Nanobody substitutions against an actinomycete glyoxalase

The nanobody covers a patch of this actinomycete glyoxalase made of beta strands and adjoining loops, where aromatic side chains lie among glycines and polar groups. All structures and outcomes here are computed, not measured.

Target sequence: MASPARGKVTWFELASSDVARAAEFYGELFGWEFNGDVDIYLAASPVEGGIAGGIIPATPDVGSYATFGVEVDDVDDTYARALDKGATSVVAPTDNPGGVRSAYLRDADGSLFAIYRFGASSS

Starting nanobody: QLQLVESGGGLVQAGGSLRLSCTASGSTYDMGWFRQGPGKEREFVAVIRYVVDSTYYVDSVKGRFTISRDNAKNTLYLQMNSLKSEDTAVYYCAAGASPLTGKWAYWGKGTRVTVSS

Folding the sequences together gives this model.
Amino acid sequence: MASPARGKVTWFELASSDVARAAEFYGELFGWEFNGDVDIYLAASPVEGGIAGGIIPATPDVGSYATFGVEVDDVDDTYARALDKGATSVVAPTDNPGGVRSAYLRDADGSLFAIYRFGASSS
Amino acid sequence: QLQLVESGGGLVQAGGSLRLSCTASGSTYDMGWFRQGPGKEREFVAVIRYVVDSTYYVDSVKGRFTISRDNAKNTLYLQMNSLKSEDTAVYYCAAGASPLTGKWAYWGKGTRVTVSS
């Protein structure tokens, strides 16, 4: 019987109603550096020993949040298994530019999380 | 402000090889290559993950192209072998990918590759 792979949190994501103000806040508080387009996405430069992440504009449907992403072996399988365990869908599995597939869900208690995978790894 | 500068493009005969380089002015996490052929939309080519160096390629280049990097030099590479006329494009270096949305924060100006028959 194969044990499930142990998932790693490898990404953080903030959704904000004012991306520029959020970037300033976290920059002053934690020294994070942000780059990109405030209307689309700001990438946070990683701090040594930390994980990468970014800030996106909040949408009316989901609002502001802080969440994380787990890289998984199969997004569609993990998504289906999460639903079977009482999660609800926020964004169904979607292919994004750059060879990445992702989904957003809420667990049974309403906490938001995301799962993703780049295509097949050669390493 | 991270800047990306590509080099190594040029004219090459079909079946030949080229190596593209992209020098970054600072550290980034994931880096990759995109390309835009004549009359086409920009398409993803390859990505290399920062922490674990795992890679992913679009199907049309698998087995022919190899992405790699030298973190000490902040330099990304694309080794392109067995080139075909379909590989003719402007190649762009990119960095700062969001794996959740597929947006990329930083882009170079591009380097032109022309593959002649």

Numbering is sequential along each chain and follows no antibody scheme. Each mutant is made from, and compared with, the working design, meaning the best nanobody so far.

1. What does S98W do? The mutant is inferior by the score and is set aside. Ser98 rests against target Trp11 and Tyr41. Tryptophan also reaches the target's Ile56 and hydrogen-bonds to its Glu13, but the pose shifts and binder Leu100 loses touch with that glutamate, suggesting crowding.

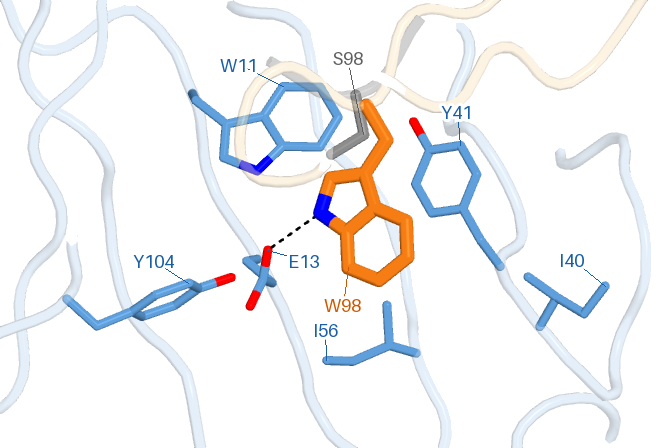
S98W near target Trp11, Glu13 and Tyr41, with the old side chain gray, the new one orange and target residues blue. Dashes in these pictures mark polar contacts in a single prediction; only those that persist from model to model count as bonds in the text.

2. How does S98D compare? It is about level by the score, so serine stays. Aspartate keeps the contacts with target Trp11 and Tyr41. Its charge lies close to target Glu13, a possible repulsion that new contacts elsewhere may offset.

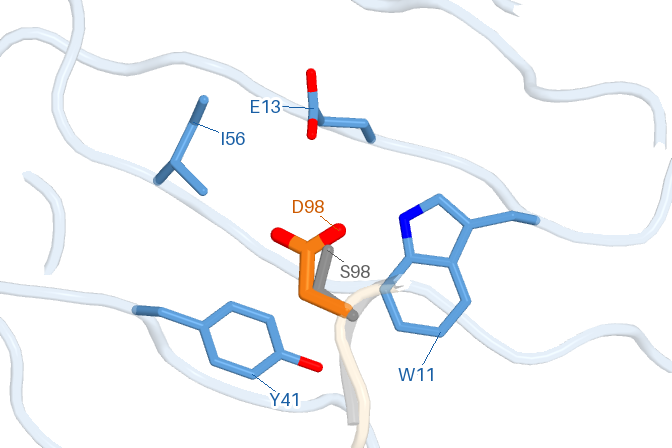
S98D beside target Trp11, Glu13 and Tyr41.

3. What comes of pairing A97G with K103Y? The pair is expected to help, and both enter the working design. Position 97 only grazes the target either way, while tyrosine lies against target Ile40 and Tyr41 as lysine did. Binder Phe34, Arg49 and Tyr50 gain contacts, but neither substitution can be credited alone.

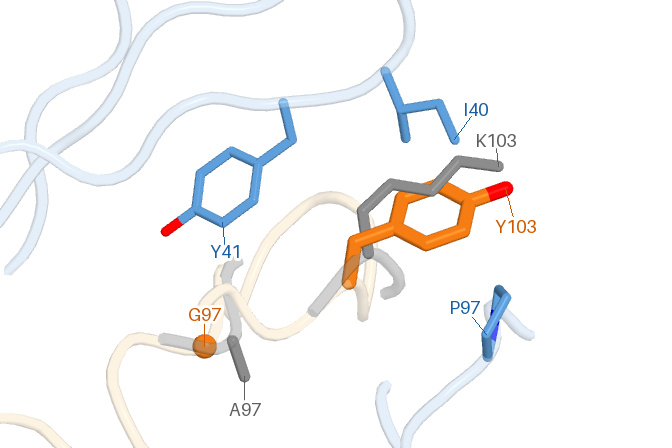
K103Y and A97G with target Ile40, Tyr41 and Pro97.

4. How do V47Y and L100Q fare? This mutant is far inferior by the score. Position 47 still meets target Phe118. Glutamine keeps leucine's backbone hydrogen bonds but loses its packing against target Glu13, Tyr104 and Ala114. A polar amide probably suits this largely hydrophobic pocket poorly, though V47Y may contribute.

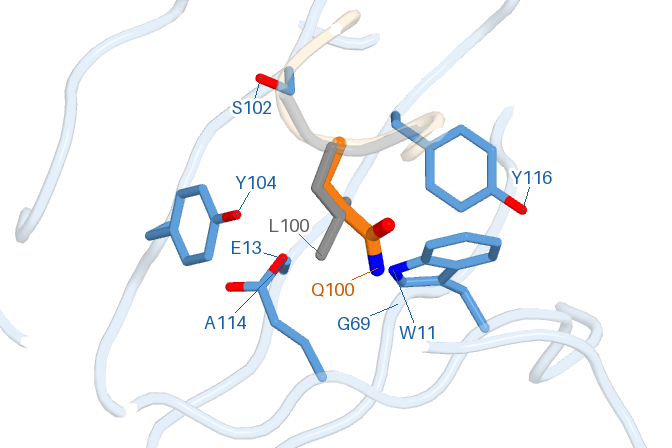
L100Q among target Trp11, Tyr104, Ala114 and Tyr116.

5. What about D53K with L100F? Together they are expected to hurt greatly. Position 53 has no lasting target contact in either form. Phenylalanine keeps leucine's packing partners but loses the backbone hydrogen bonds to target Asn96 and Ser102, and binder Gly96 loses its bond to target Tyr41. The larger ring may displace the loop.

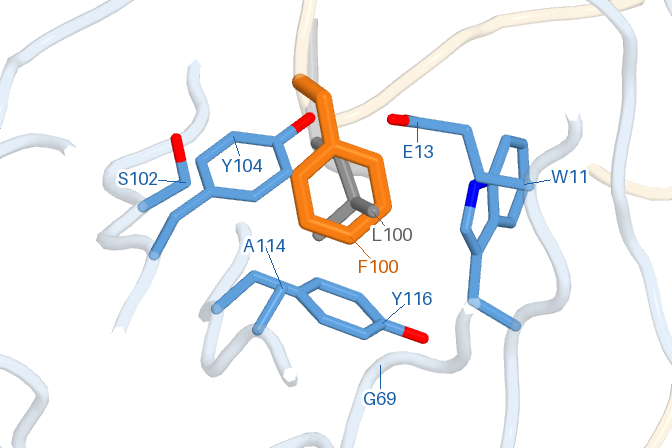
L100F among target Trp11, Ser102, Tyr104 and Tyr116.

6. What follows from Y56L and P99F? The result is far inferior by the score. Leu56 still touches target Phe118 but lacks the hydroxyl to bond with target Glu71. Phe99 meets the same aromatics as proline, yet binder Arg49 loses its packing on target Tyr116 and Phe118. Extra bulk or the loss of proline's rigidity could be involved.

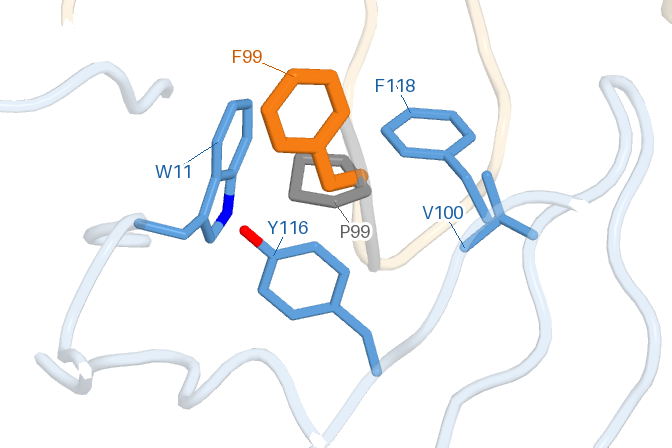
P99F against target Trp11, Tyr116 and Phe118.

7. Does V52D change anything? It is expected to help and is carried forward. Valine only brushes target Lys8, Thr10 and Glu71, whereas aspartate forms a salt bridge with that lysine. With no other substitution present, this charge pairing is the likeliest explanation.

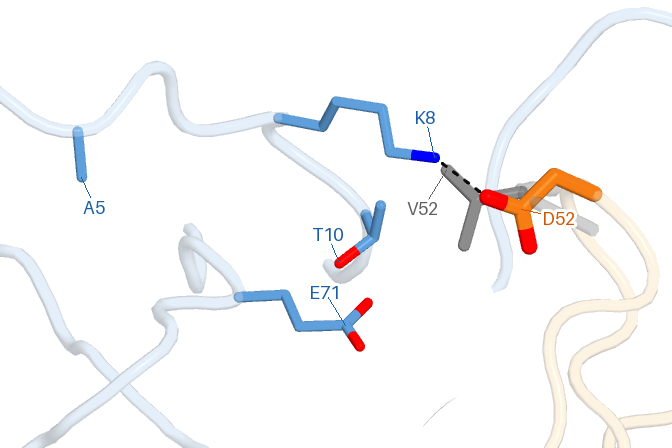
V52D near target Lys8, Thr10 and Glu71.

8. Where do G97F and T101I lead? They give a mutant far inferior by the score. Both positions previously skimmed the target. Now Phe97 meets target Val100 and Phe118, and Ile101 meets target Tyr41, while binder Phe44, Arg49 and Val51 lose contacts. The added bulk may disturb the surrounding fit.

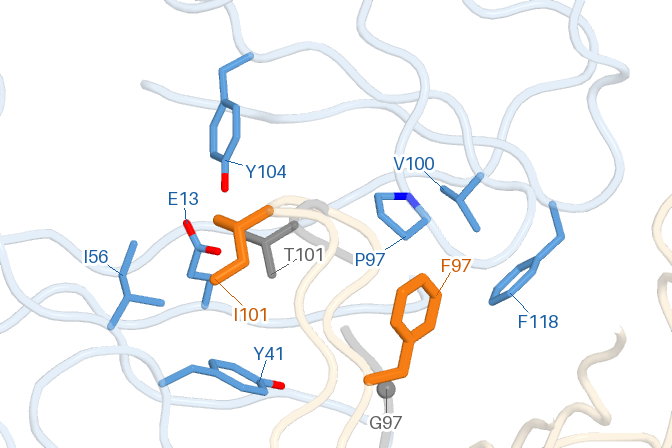
T101I and G97F with target Tyr41, Val100 and Phe118.

9. What is the effect of Y29R plus Y50M? The pair is expected to hurt. Tyr29 lies along target Ala43, Ser45 and Pro46, of which arginine keeps only the proline. Met50 gives up tyrosine's contact with that same proline. Thinner coverage of this target loop plausibly explains the decline.

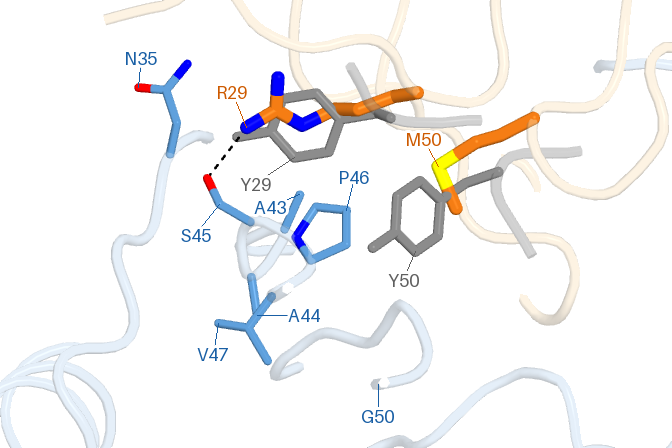
Y29R and Y50M near target Ala43, Ser45 and Pro46.

10. How does Y103K combine with Y106I? The mutant is superior by the score and becomes the working design. The restored lysine still meets target Ile40 and Tyr41. Ile106 touches target Asn35 without tyrosine's hydrogen bond, and the backbone of binder Leu2 bonds to that asparagine instead. This exchange may be favorable, though the substitutions are not separated.

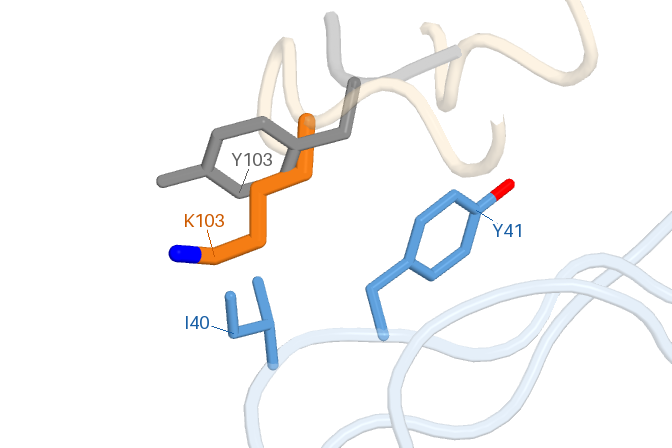
Y103K beside target Ile40 and Tyr41.

11. What happens with Y56Q and G96A? They are expected to hurt substantially. Gln56 keeps target Gly119 but loses tyrosine's contact with target Phe118. Ala96 lacks glycine's backbone hydrogen bond to target Tyr41, perhaps because a methyl group restricts the loop's shape. Either loss could matter.

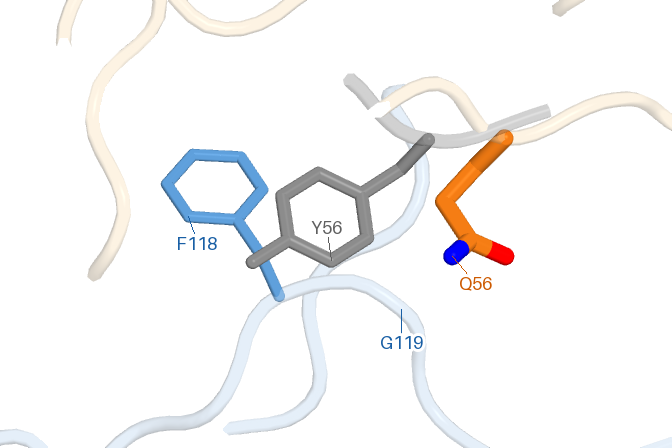
Y56Q beside target Phe118 and Gly119.

12. How do R49K and S98I perform? By the score, this mutant is far inferior. Lysine keeps arginine's salt bridge to target Glu71 and adds a hydrogen bond to target Tyr116, while Ile98 touches target Trp11 as well as Tyr41. These local contacts do not explain the drop, although binder Tyr29 loses hydrogen bonds elsewhere.

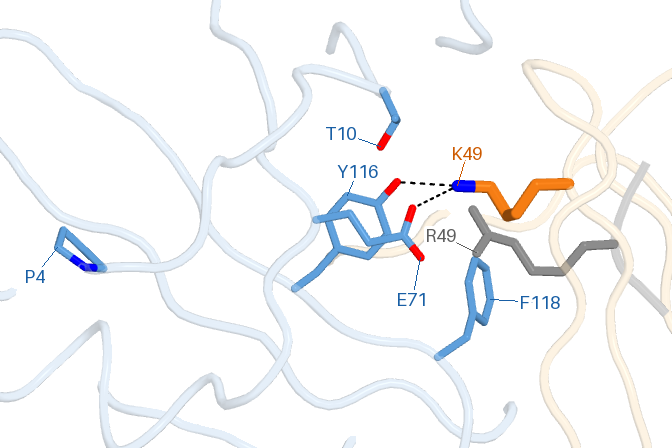
R49K with target Glu71, Tyr116 and Phe118.

13. What do Y29N and W104Y bring? The mutant is superior by the score, and both are kept. Asn29 trades tyrosine's broad network for a contact with target Ala52, and Tyr104 gives up tryptophan's hold on target Pro97 and Gly98. Such losses do not explain a gain, but new contacts between binder Arg49 and target Tyr116 might.

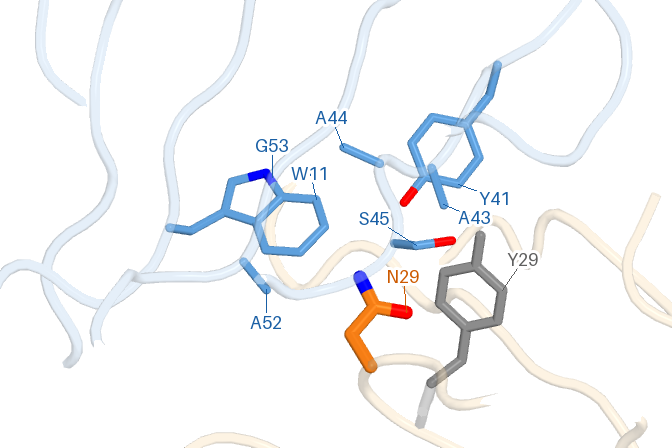
Y29N near target Ala43, Ser45 and Ala52.

14. What if N29Y and I106Y restore the starting tyrosines? This is expected to hurt. Tyr29 touches more of the target than asparagine and bonds to the backbone of its Ala44 and Ser45. Tyr106 regains its bond to target Asn35, while binder Leu2 loses its own. That reverses the exchange in mutant 10 and may outweigh the additions.

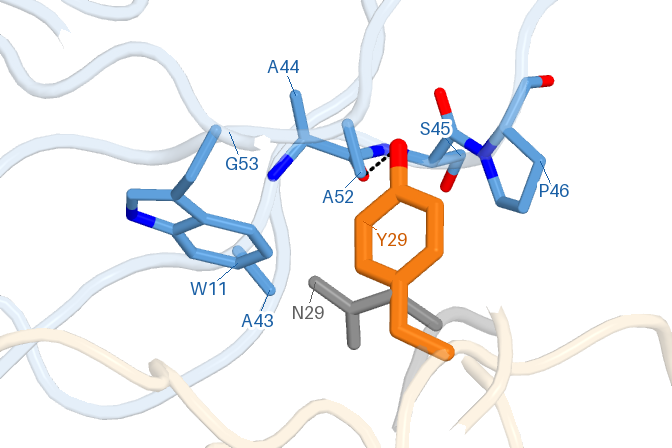
N29Y near target Ala44, Ser45, Pro46 and Ala52.

15. How does P99W work alongside L100Q? The combination is far inferior by the score. Trp99 keeps proline's aromatic partners and takes over the backbone bonds to target Asn96 and Ser102 from position 100. Gln100 loses most of leucine's packing and bonds to target Tyr65 and Tyr104, suggesting that the loop has slipped out of register.

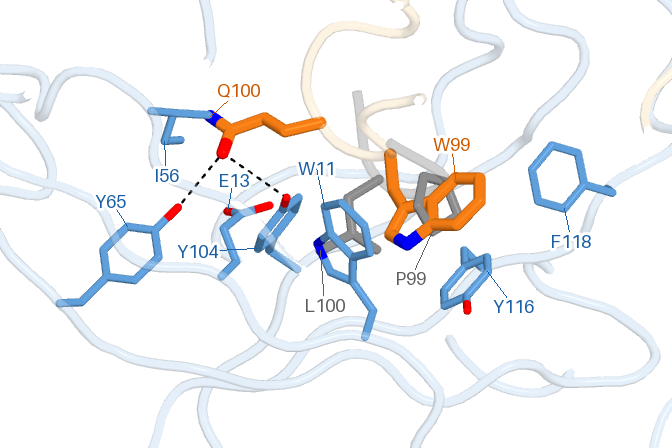
L100Q and P99W among target Trp11, Tyr65, Tyr104 and Tyr116.

16. What results when S98W comes with A105S? The pair is expected to hurt badly. Ser105 keeps alanine's contact with target Tyr41 and adds a bond to the backbone of target Asn35. As in mutant 1, Trp98 bonds to target Glu13 while binder Leu100 loses contact with it, again hinting at crowding.

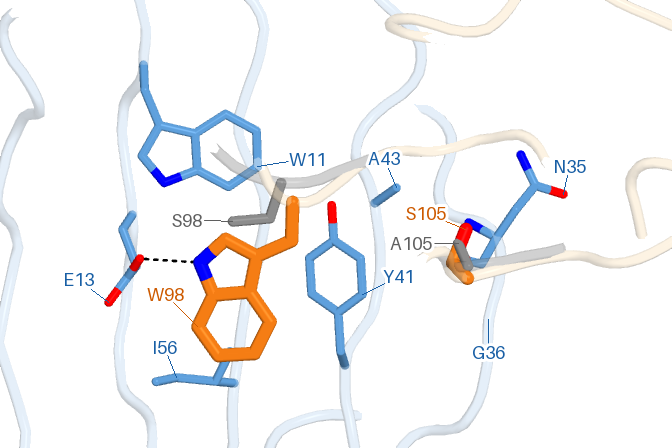
S98W and A105S with target Trp11, Glu13, Asn35 and Tyr41.

The best design overall is mutant 13, which carries Y29N, V52D, A97G, W104Y and Y106I. It is far superior to the start by the score, and its interface is predicted with confidence.

Final nanobody: QLQLVESGGGLVQAGGSLRLSCTASGSTNDMGWFRQGPGKEREFVAVIRYVDDSTYYVDSVKGRFTISRDNAKNTLYLQMNSLKSEDTAVYYCAAGGSPLTGKYAIWGKGTRVTVSS

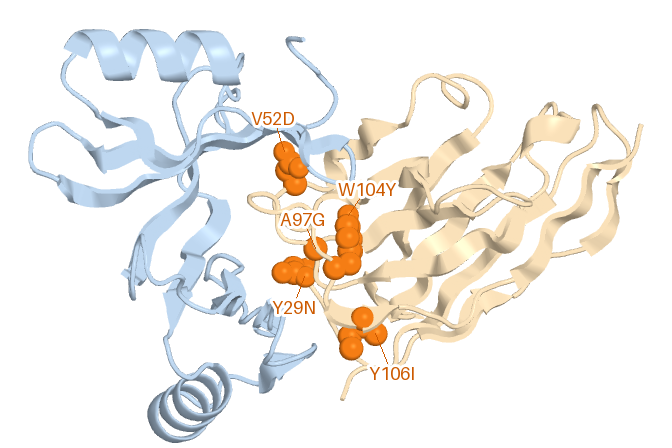
The final complex, with the target pale blue, the binder pale orange and side chains that differ from the start as orange spheres.

The predictions favor a compact binder loop against the target's aromatic strands. Pro99 lies on target Trp11, Tyr116 and Phe118, and Leu100 fills the adjacent pocket while its backbone bonds to target Asn96 and Ser102. Small residues suit binder positions 96 to 98, with Gly96 bonding to target Tyr41. Binder Val47, Arg49 and Tyr56 cover target Phe118.

At the edges, the predictions favor aspartate at binder position 52, although the final model places it near the like charge of target Glu71, without the earlier salt bridge. They also favor binder Asn29 with Tyr104, and Lys103 with Ile106, which may leave target Asn35 free to bond to the nanobody's backbone. They disfavor bulk at binder positions 97 to 99, glutamine or phenylalanine at 100, and loss of the ring at 56, though most of this evidence comes from paired substitutions.